# Exploring a minibinder's interface with Immunity protein 48

The binder covers a mostly helical surface of Immunity protein 48 from Clostridium, where glycines and isoleucines form a nonpolar patch bordered by charged and polar side chains. All structures and binding outcomes here are computed, and none has been tested by experiment.

Target sequence: MKKDEFTIYSSKMSNDLFKILEIKFEETSEEERQIMAAFVFGMMNAYALDEKVEPPKVHGTMIGILINVFKYSEKQACEFAQTLINSTNKEYHPTMYTIIHRGMQGFYDYKETKEKELYDNLTYIIDTIVGKQ

Starting minibinder, 64 residues: MKLTFEIINELIDLLESGEYKKAKEFLEEFARKSGKSESVIEELREMFKNGNYDFSKIMLVIVK

Computed backbone of the complex, before any changes:
Amino acid sequence: MKKDEFTIYSSKMSNDLFKILEIKFEETSEEERQIMAAFVFGMMNAYALDEKVEPPKVHGTMIGILINVFKYSEKQACEFAQTLINSTNKEYHPTMYTIIHRGMQGFYDYKETKEKELYDNLTYIIDTIVGKQ
Amino acid sequence: MKLTFEIINELIDLLESGEYKKAKEFLEEFARKSGKSESVIEELREMFKNGNYDFSKIMLVIVK
């Protein structure tokens, strides 16, 4: 199978979030990982709009990222990816909807190498949902 | 056998090109190599028999 630029770039964005936050994967809680994954899904949706990538490709890439970057089992990845898709409807999951939409803004900060803005955005939503450190 | 980016993308490519017979055979081979139960394989067959080619629904079945 040919290498795919959408998959490569999306995977890079996902891994780079850990670098930007200056944390290791093993230092994160399951809740923090879910927030980060939802944020990445938002980043991928913004990227897909820019590159005119169709929804099935976004969905499939997100499953792969959940498995390879976020270390979900295959079942958990497929189930959570469906939850993320459903959460693009605010009524389905208002909190996750908010995270996804912050991730969409996060894509442009990432693309433009605005690391402070991306750091501030992501840490704000993590702190808001998990509570103050 | 694991659900890699390559396997996911191949399935998407087959479905989007309308190659449903090939998509079904690809999924059956993956399911067998992954040790999925016969009920999973039969559910996939029933979906394709009924013209249900939706990627999202297929993925939810294959991981049962």

The binder's first helix lays Phe5, Ile8 and Ile12 along the target's surface from Asn68 to Pro56. Its fourth helix sets Phe55, Met59, Leu60 and Val63 against the region around target Ile63 and Cys78. This design is the first running best.

## Variant 1

Were the binder to change isoleucine 12 to serine and glutamate 16 to isoleucine, the predicted result would be a large improvement in binding. In the first helix, Ser12 keeps the contact with target Pro56 and adds a hydrogen bond to target Lys57. Ile16 rests against target Glu54 and Pro56, which the glutamate only grazes, and binder Asp13 gains a salt bridge to Lys57, although some contacts elsewhere lapse.

Replacing a negative charge near Glu54 with nonpolar surface plausibly helps, but neither edit is tested alone. Both carry forward.

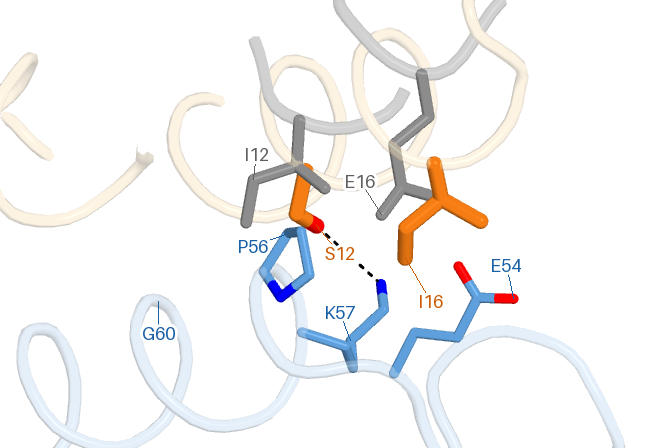
Isoleucine 12 to serine and glutamate 16 to isoleucine, with old side chains gray, new ones orange, and target Glu54, Pro56, Lys57 and Gly60 blue. Dashes in these pictures mark polar contacts in a single prediction; the text follows the consensus of the predictions, so the two can differ.

## Variant 2

The modeled complex suggests that isoleucine 8 to leucine with leucine 44 to isoleucine tightens binding over the running best. In the first helix, Ile8 touches only target Gly60, whereas Leu8 also reaches target Ile63. Leucine branches farther from the backbone, which may suit this shallow patch. Binder position 44, in the third helix, has no lasting target contact either way. Both edits join the running best.

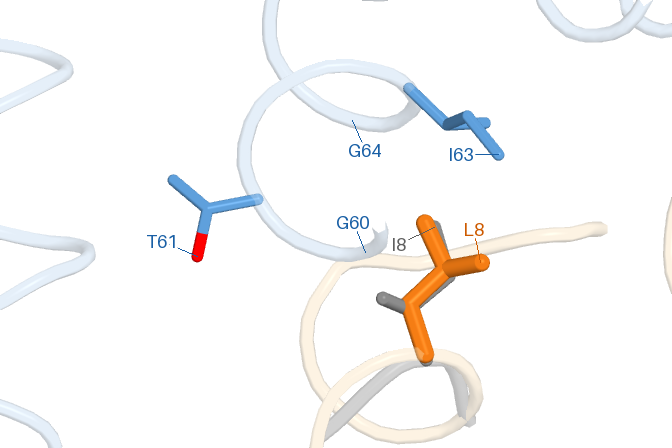
Isoleucine 8 to leucine, beside target Gly60, Thr61, Ile63 and Gly64.

## Variant 3

The expected effect on affinity of isoleucine 16 to histidine with valine 63 to phenylalanine is strongly detrimental. His16 keeps target Glu54 but loses Pro56, whose nonpolar ring probably suits isoleucine better. Binder Phe63 meets the same target residues as valine, Glu74, Lys75 and Cys78, so its bulk brings no new partner. The binder also loses Phe55's contact with target Ile63. Neither edit is kept.

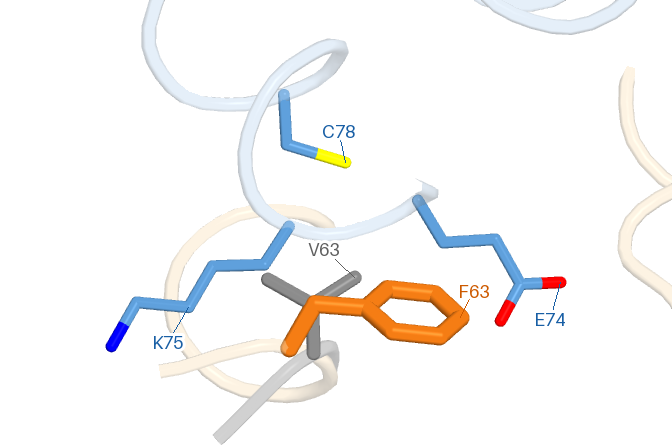
Valine 63 to phenylalanine, beside target Glu74, Lys75 and Cys78.

## Variant 4

Relative to the running best, leucine 3 to lysine with phenylalanine 5 to threonine makes a much poorer predicted binder. Leu3, in the binder's opening loop, leans on target Glu74 and makes a backbone hydrogen bond to it. Lys3 hardly reaches that residue despite its opposite charge, and binder Thr4 takes over.

Thr5 touches target Ile67 but gives up the ring's contacts with Thr7, Gly64, Ile65 and Asn68, suggesting that the first helix sits differently. The edits are dropped.

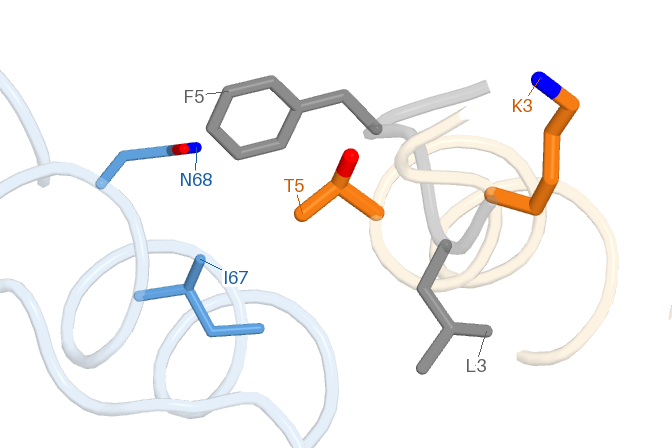
Leucine 3 to lysine and phenylalanine 5 to threonine near target Ile67 and Asn68, with the old binder overlaid on the new pose.

## Variant 5

For binding, serine 12 to phenylalanine with valine 63 to isoleucine is predicted to be very harmful. The binder cannot be placed reliably, so there are no new contacts to interpret. A large ring may not fit where serine meets target Pro56 and Lys57, but that is conjecture. The running best stands.

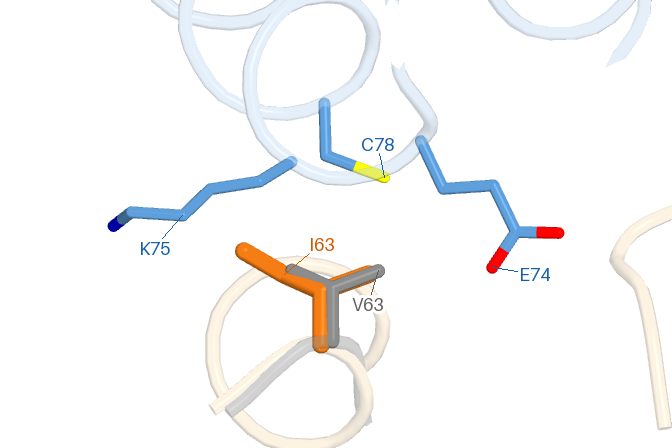
Valine 63 to isoleucine, with target Glu74, Lys75 and Cys78.

## Variant 6

The variant with isoleucine 16 to phenylalanine and methionine 59 to isoleucine is expected to lose much affinity. Phe16 still covers target Glu54 and Pro56, but binder Ser12 and Asp13 lose their bonds to target Lys57, and Asp13 lies near the like-charged Glu54.

In the fourth helix, Met59 spans target Ile63 and Cys78, while the shorter Ile59 reaches only Ile63. Either disturbance could account for the loss, and neither edit is kept.

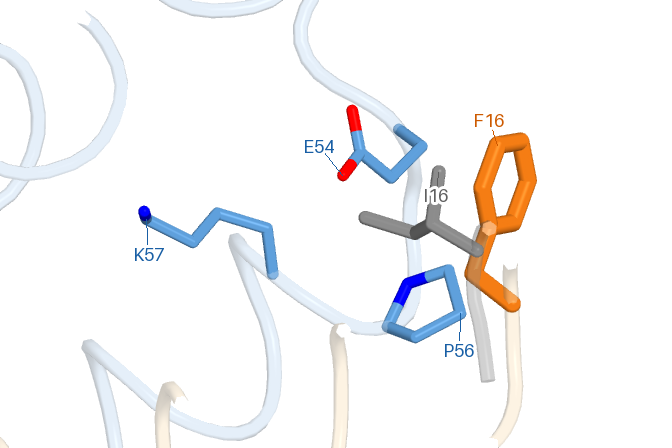
Isoleucine 16 to phenylalanine, beside target Glu54, Pro56 and Lys57.

## Variant 7

Were the binder to change phenylalanine 5 to isoleucine and asparagine 9 to aspartate, the computed result would be a loss of binding. Ile5 retains only target Thr7. Asp9, a helical turn away, preserves asparagine's hydrogen bond to Thr7 and gains a salt bridge to target Lys57, but puts negative charge beside target Asp4. Repulsion and lost packing may outweigh the new bridge. Both edits are set aside.

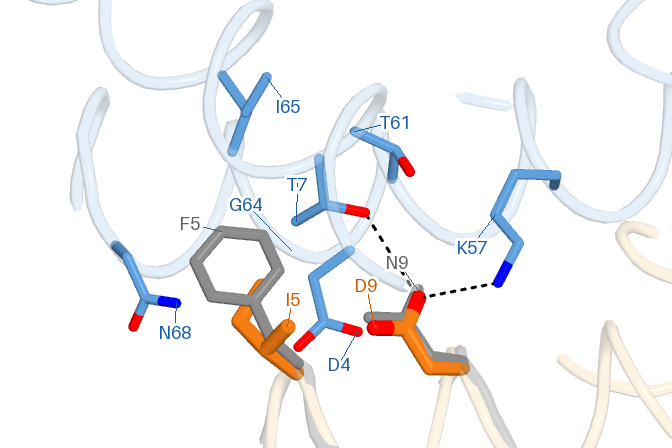
Phenylalanine 5 to isoleucine and asparagine 9 to aspartate, with target residues including Asp4, Thr7, Lys57 and Gly64.

## Variant 8

The modeled complex suggests that phenylalanine 5 to isoleucine with leucine 60 to tyrosine greatly loosens binding versus the running best. Ile5 touches target Thr7 and Gly64 but misses Ile65 and Asn68. Leu60 lies against target Cys78, Glu79 and Gln82, of which Tyr60 keeps only Glu79. Thinner packing under both binder helices is a likely cause. The running best is unchanged.

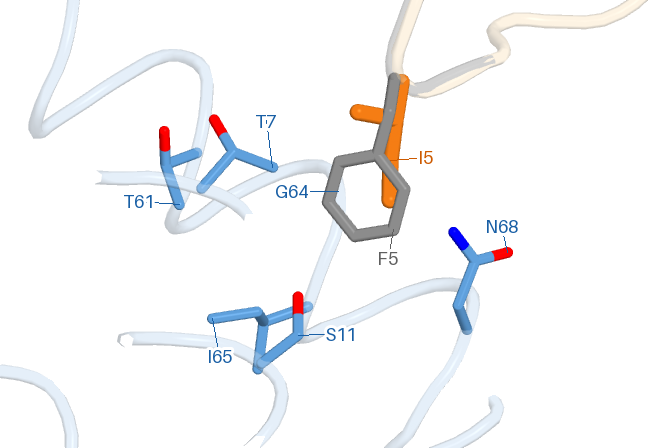
Phenylalanine 5 to isoleucine, near target Thr7, Gly64, Ile65 and Asn68.

## Variant 9

The expected effect on affinity of phenylalanine 5 to leucine with phenylalanine 55 to methionine is essentially none. Leu5 keeps target Thr7 and Gly64 but loses Ile65 and Asn68. Met55 keeps target Pro56, His59 and Gly60 but loses Ile63.

New contacts from binder Leu3 to target Ile67 and from binder Leu15 to target Pro56 may compensate. Neither aromatic ring appears indispensable, but the edits are not adopted.

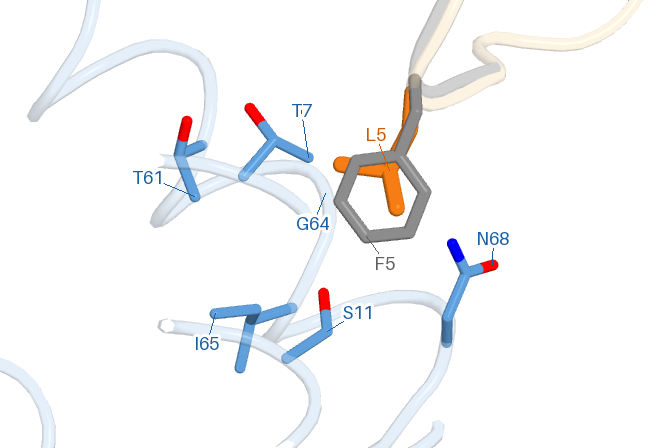
Phenylalanine 5 to leucine, near target Thr7, Gly64, Ile65 and Asn68.

## Variant 10

Relative to the running best, serine 12 to isoleucine with isoleucine 16 to threonine makes a far weaker predicted binder. Ile12 touches target Pro56 and Lys57, but its side chain cannot hydrogen bond. The smaller Thr16 keeps Pro56 and loses target Glu54. Binder Asp13's salt bridge also disappears, so this end of the site seems sensitive to where the polar and nonpolar groups sit. Neither edit carries forward.

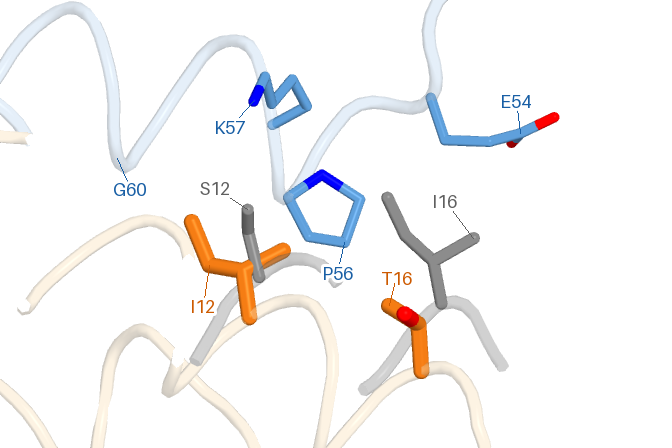
Serine 12 to isoleucine and isoleucine 16 to threonine, beside target Glu54, Pro56, Lys57 and Gly60.

## Variant 11

For binding, leucine 3 to proline with valine 63 to alanine is computed to be severely harmful. No dependable arrangement of the complex emerges, so contacts cannot explain the result. Proline lacks a backbone amide hydrogen and might disrupt the bond to target Glu74, while alanine offers less surface to target Glu74, Lys75 and Cys78. The edits are discarded.

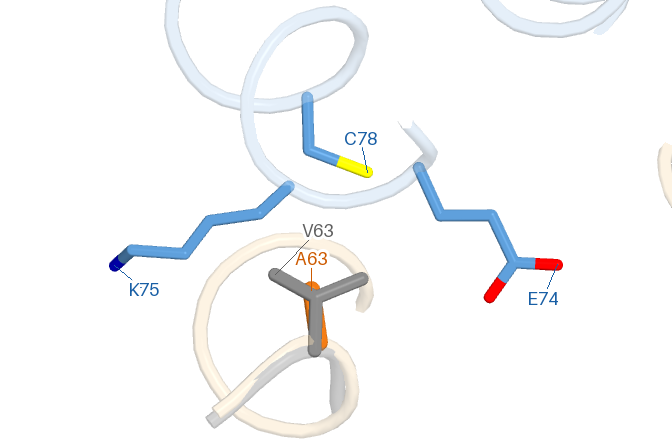
Valine 63 to alanine near target Glu74, Lys75 and Cys78, with the variant overlaid on the earlier design's pose.

## Variant 12

The variant with asparagine 9 to isoleucine and valine 63 to isoleucine is expected to roughly keep the affinity of the running best. Ile9 stays against target Asp4 and trades the hydrogen bond to target Thr7 for contact with Lys57. Binder Ile63 holds target Lys75 and Cys78 but not Glu74.

Its tolerance here points toward Phe12 as the trouble in variant 5. The running best stays.

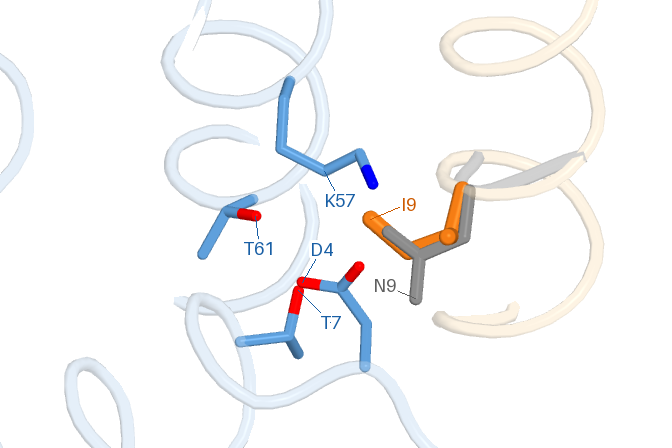
Asparagine 9 to isoleucine, among target Asp4, Thr7, Lys57 and Thr61.

## Variant 13

Were the binder to change leucine 11 to alanine and serine 56 to lysine, predicted binding would weaken. Position 11, in the first helix, makes no persistent target contact. In the fourth helix, Ser56 hydrogen bonds to target Gln82, whereas Lys56 lies along Gln82 and Ile85 without that bond. Binder Phe55 and Met59 lose target Ile63 and Cys78 respectively, perhaps because the long lysine shifts their helix. Neither edit is kept.

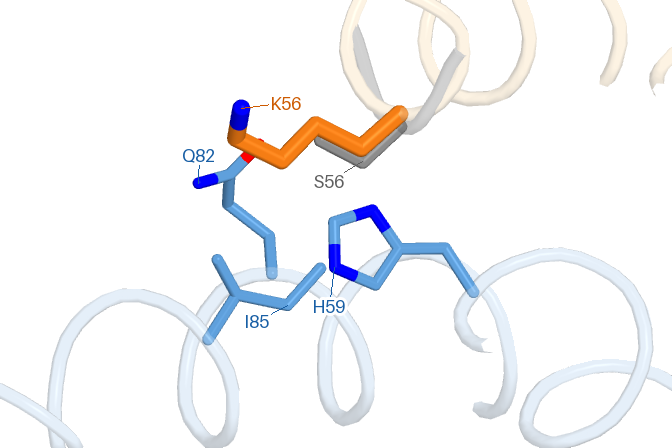
Serine 56 to lysine, beside target His59, Gln82 and Ile85.

## Variant 14

The modeled complex suggests that asparagine 52 to aspartate with serine 56 to lysine loosens binding versus the running best. Binder position 52, in a loop, has no stable contact with the target. Lys56 again gives up the hydrogen bond to target Gln82, and binder Phe55 again loses target Ile63. A similar loss with a different companion edit implicates the lysine, without strictly isolating it. Both edits are dropped.

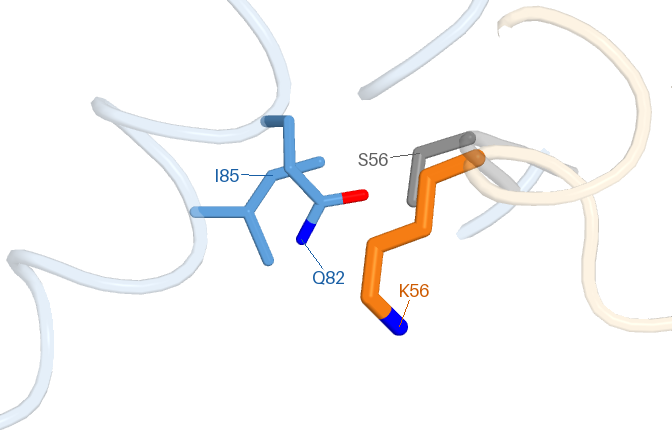
Serine 56 to lysine, beside target Gln82 and Ile85.

## Variant 15

The expected effect on affinity of arginine 32 to glutamate with isoleucine 44 to leucine is negligible. These positions, in the binder's second and third helices, have no consistent target contact before or after. Since restoring Leu44 has no evident cost here, Leu8 is the likelier source of the gain in variant 2. The running best is retained.

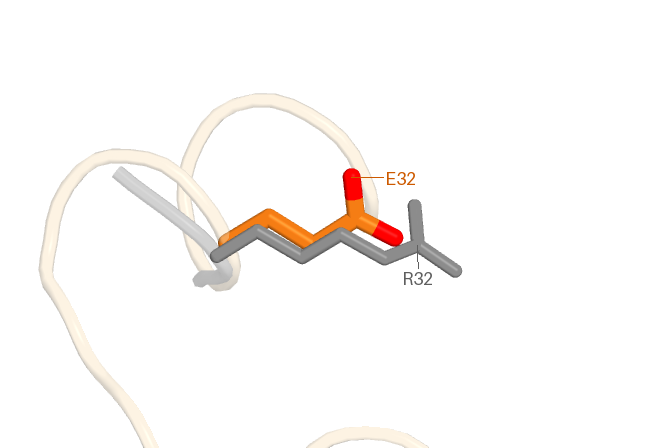
Arginine 32 to glutamate, with no target residue close enough to draw.

## Variant 16

Relative to the running best, leucine 3 to valine with leucine 8 to arginine makes a much poorer predicted binder. Its position on the target is too uncertain to read contacts from. Leu8 faces target Gly60 and Ile63, where a long, charged arginine would probably be hard to bury, though Val3 may also contribute. Neither edit is adopted.

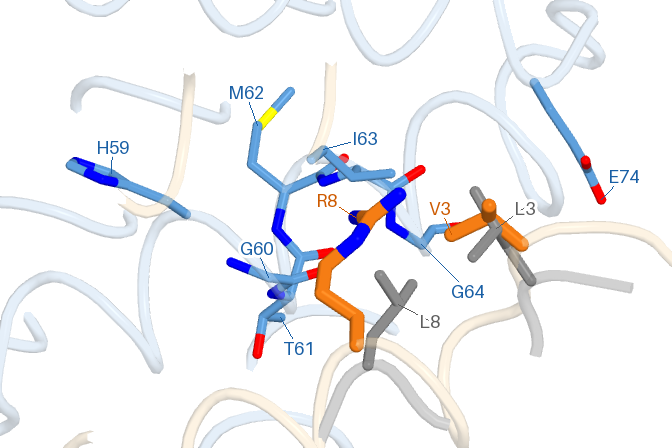
Leucine 8 to arginine and leucine 3 to valine near target Gly60, Ile63, Gly64 and Glu74, with the variant overlaid on the earlier design's pose.

## The overall best design

Variant 2 is the overall best and is predicted to bind far better than the starting design. It carries isoleucine 8 to leucine, isoleucine 12 to serine, glutamate 16 to isoleucine and leucine 44 to isoleucine.

Final sequence: MKLTFEILNELSDLLISGEYKKAKEFLEEFARKSGKSESVIEEIREMFKNGNYDFSKIMLVIVK

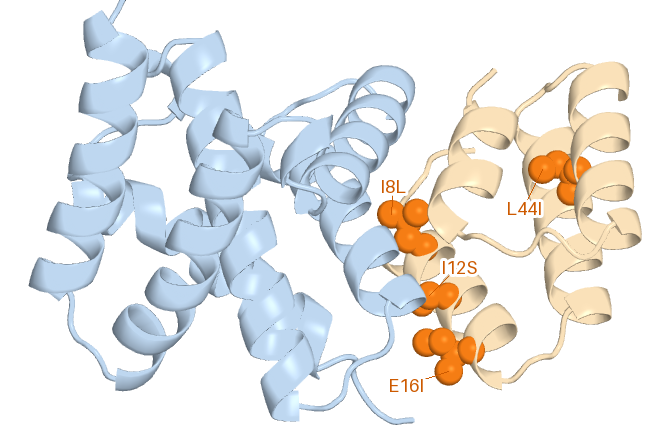
The whole final complex, with the target pale blue, the binder pale orange, and side chains that differ from the start as orange spheres.

## What this target wants from a binder

The predictions favor nonpolar side chains over the target's Gly60, Ile63 and Gly64, supplied by binder Phe5, Leu8, Phe55 and Met59. Leucine at 5 and methionine at 55 are tolerated together. Toward target Glu74 and Cys78, they favor binder Leu3, Leu60, and valine or isoleucine at 63.

Around target Glu54, Pro56 and Lys57, the favored binder arrangement is a small polar Ser12, an acidic Asp13 and an aliphatic Ile16. Serine's size may matter more than its hydrogen bond, which disappears in variants 9 and 12 at no net predicted cost. Serine is also favored at binder position 56, facing target Gln82, while position 9 appears more permissive.

Because the edits come in pairs, the warnings are provisional. The predictions argue against bulk at binder position 12, rings or polar groups at 16, long positive side chains at 8 or 56, and isoleucine or threonine at 5. They also urge caution in replacing Leu3, shortening Met59, enlarging Leu60, or moving far from valine's size at 63.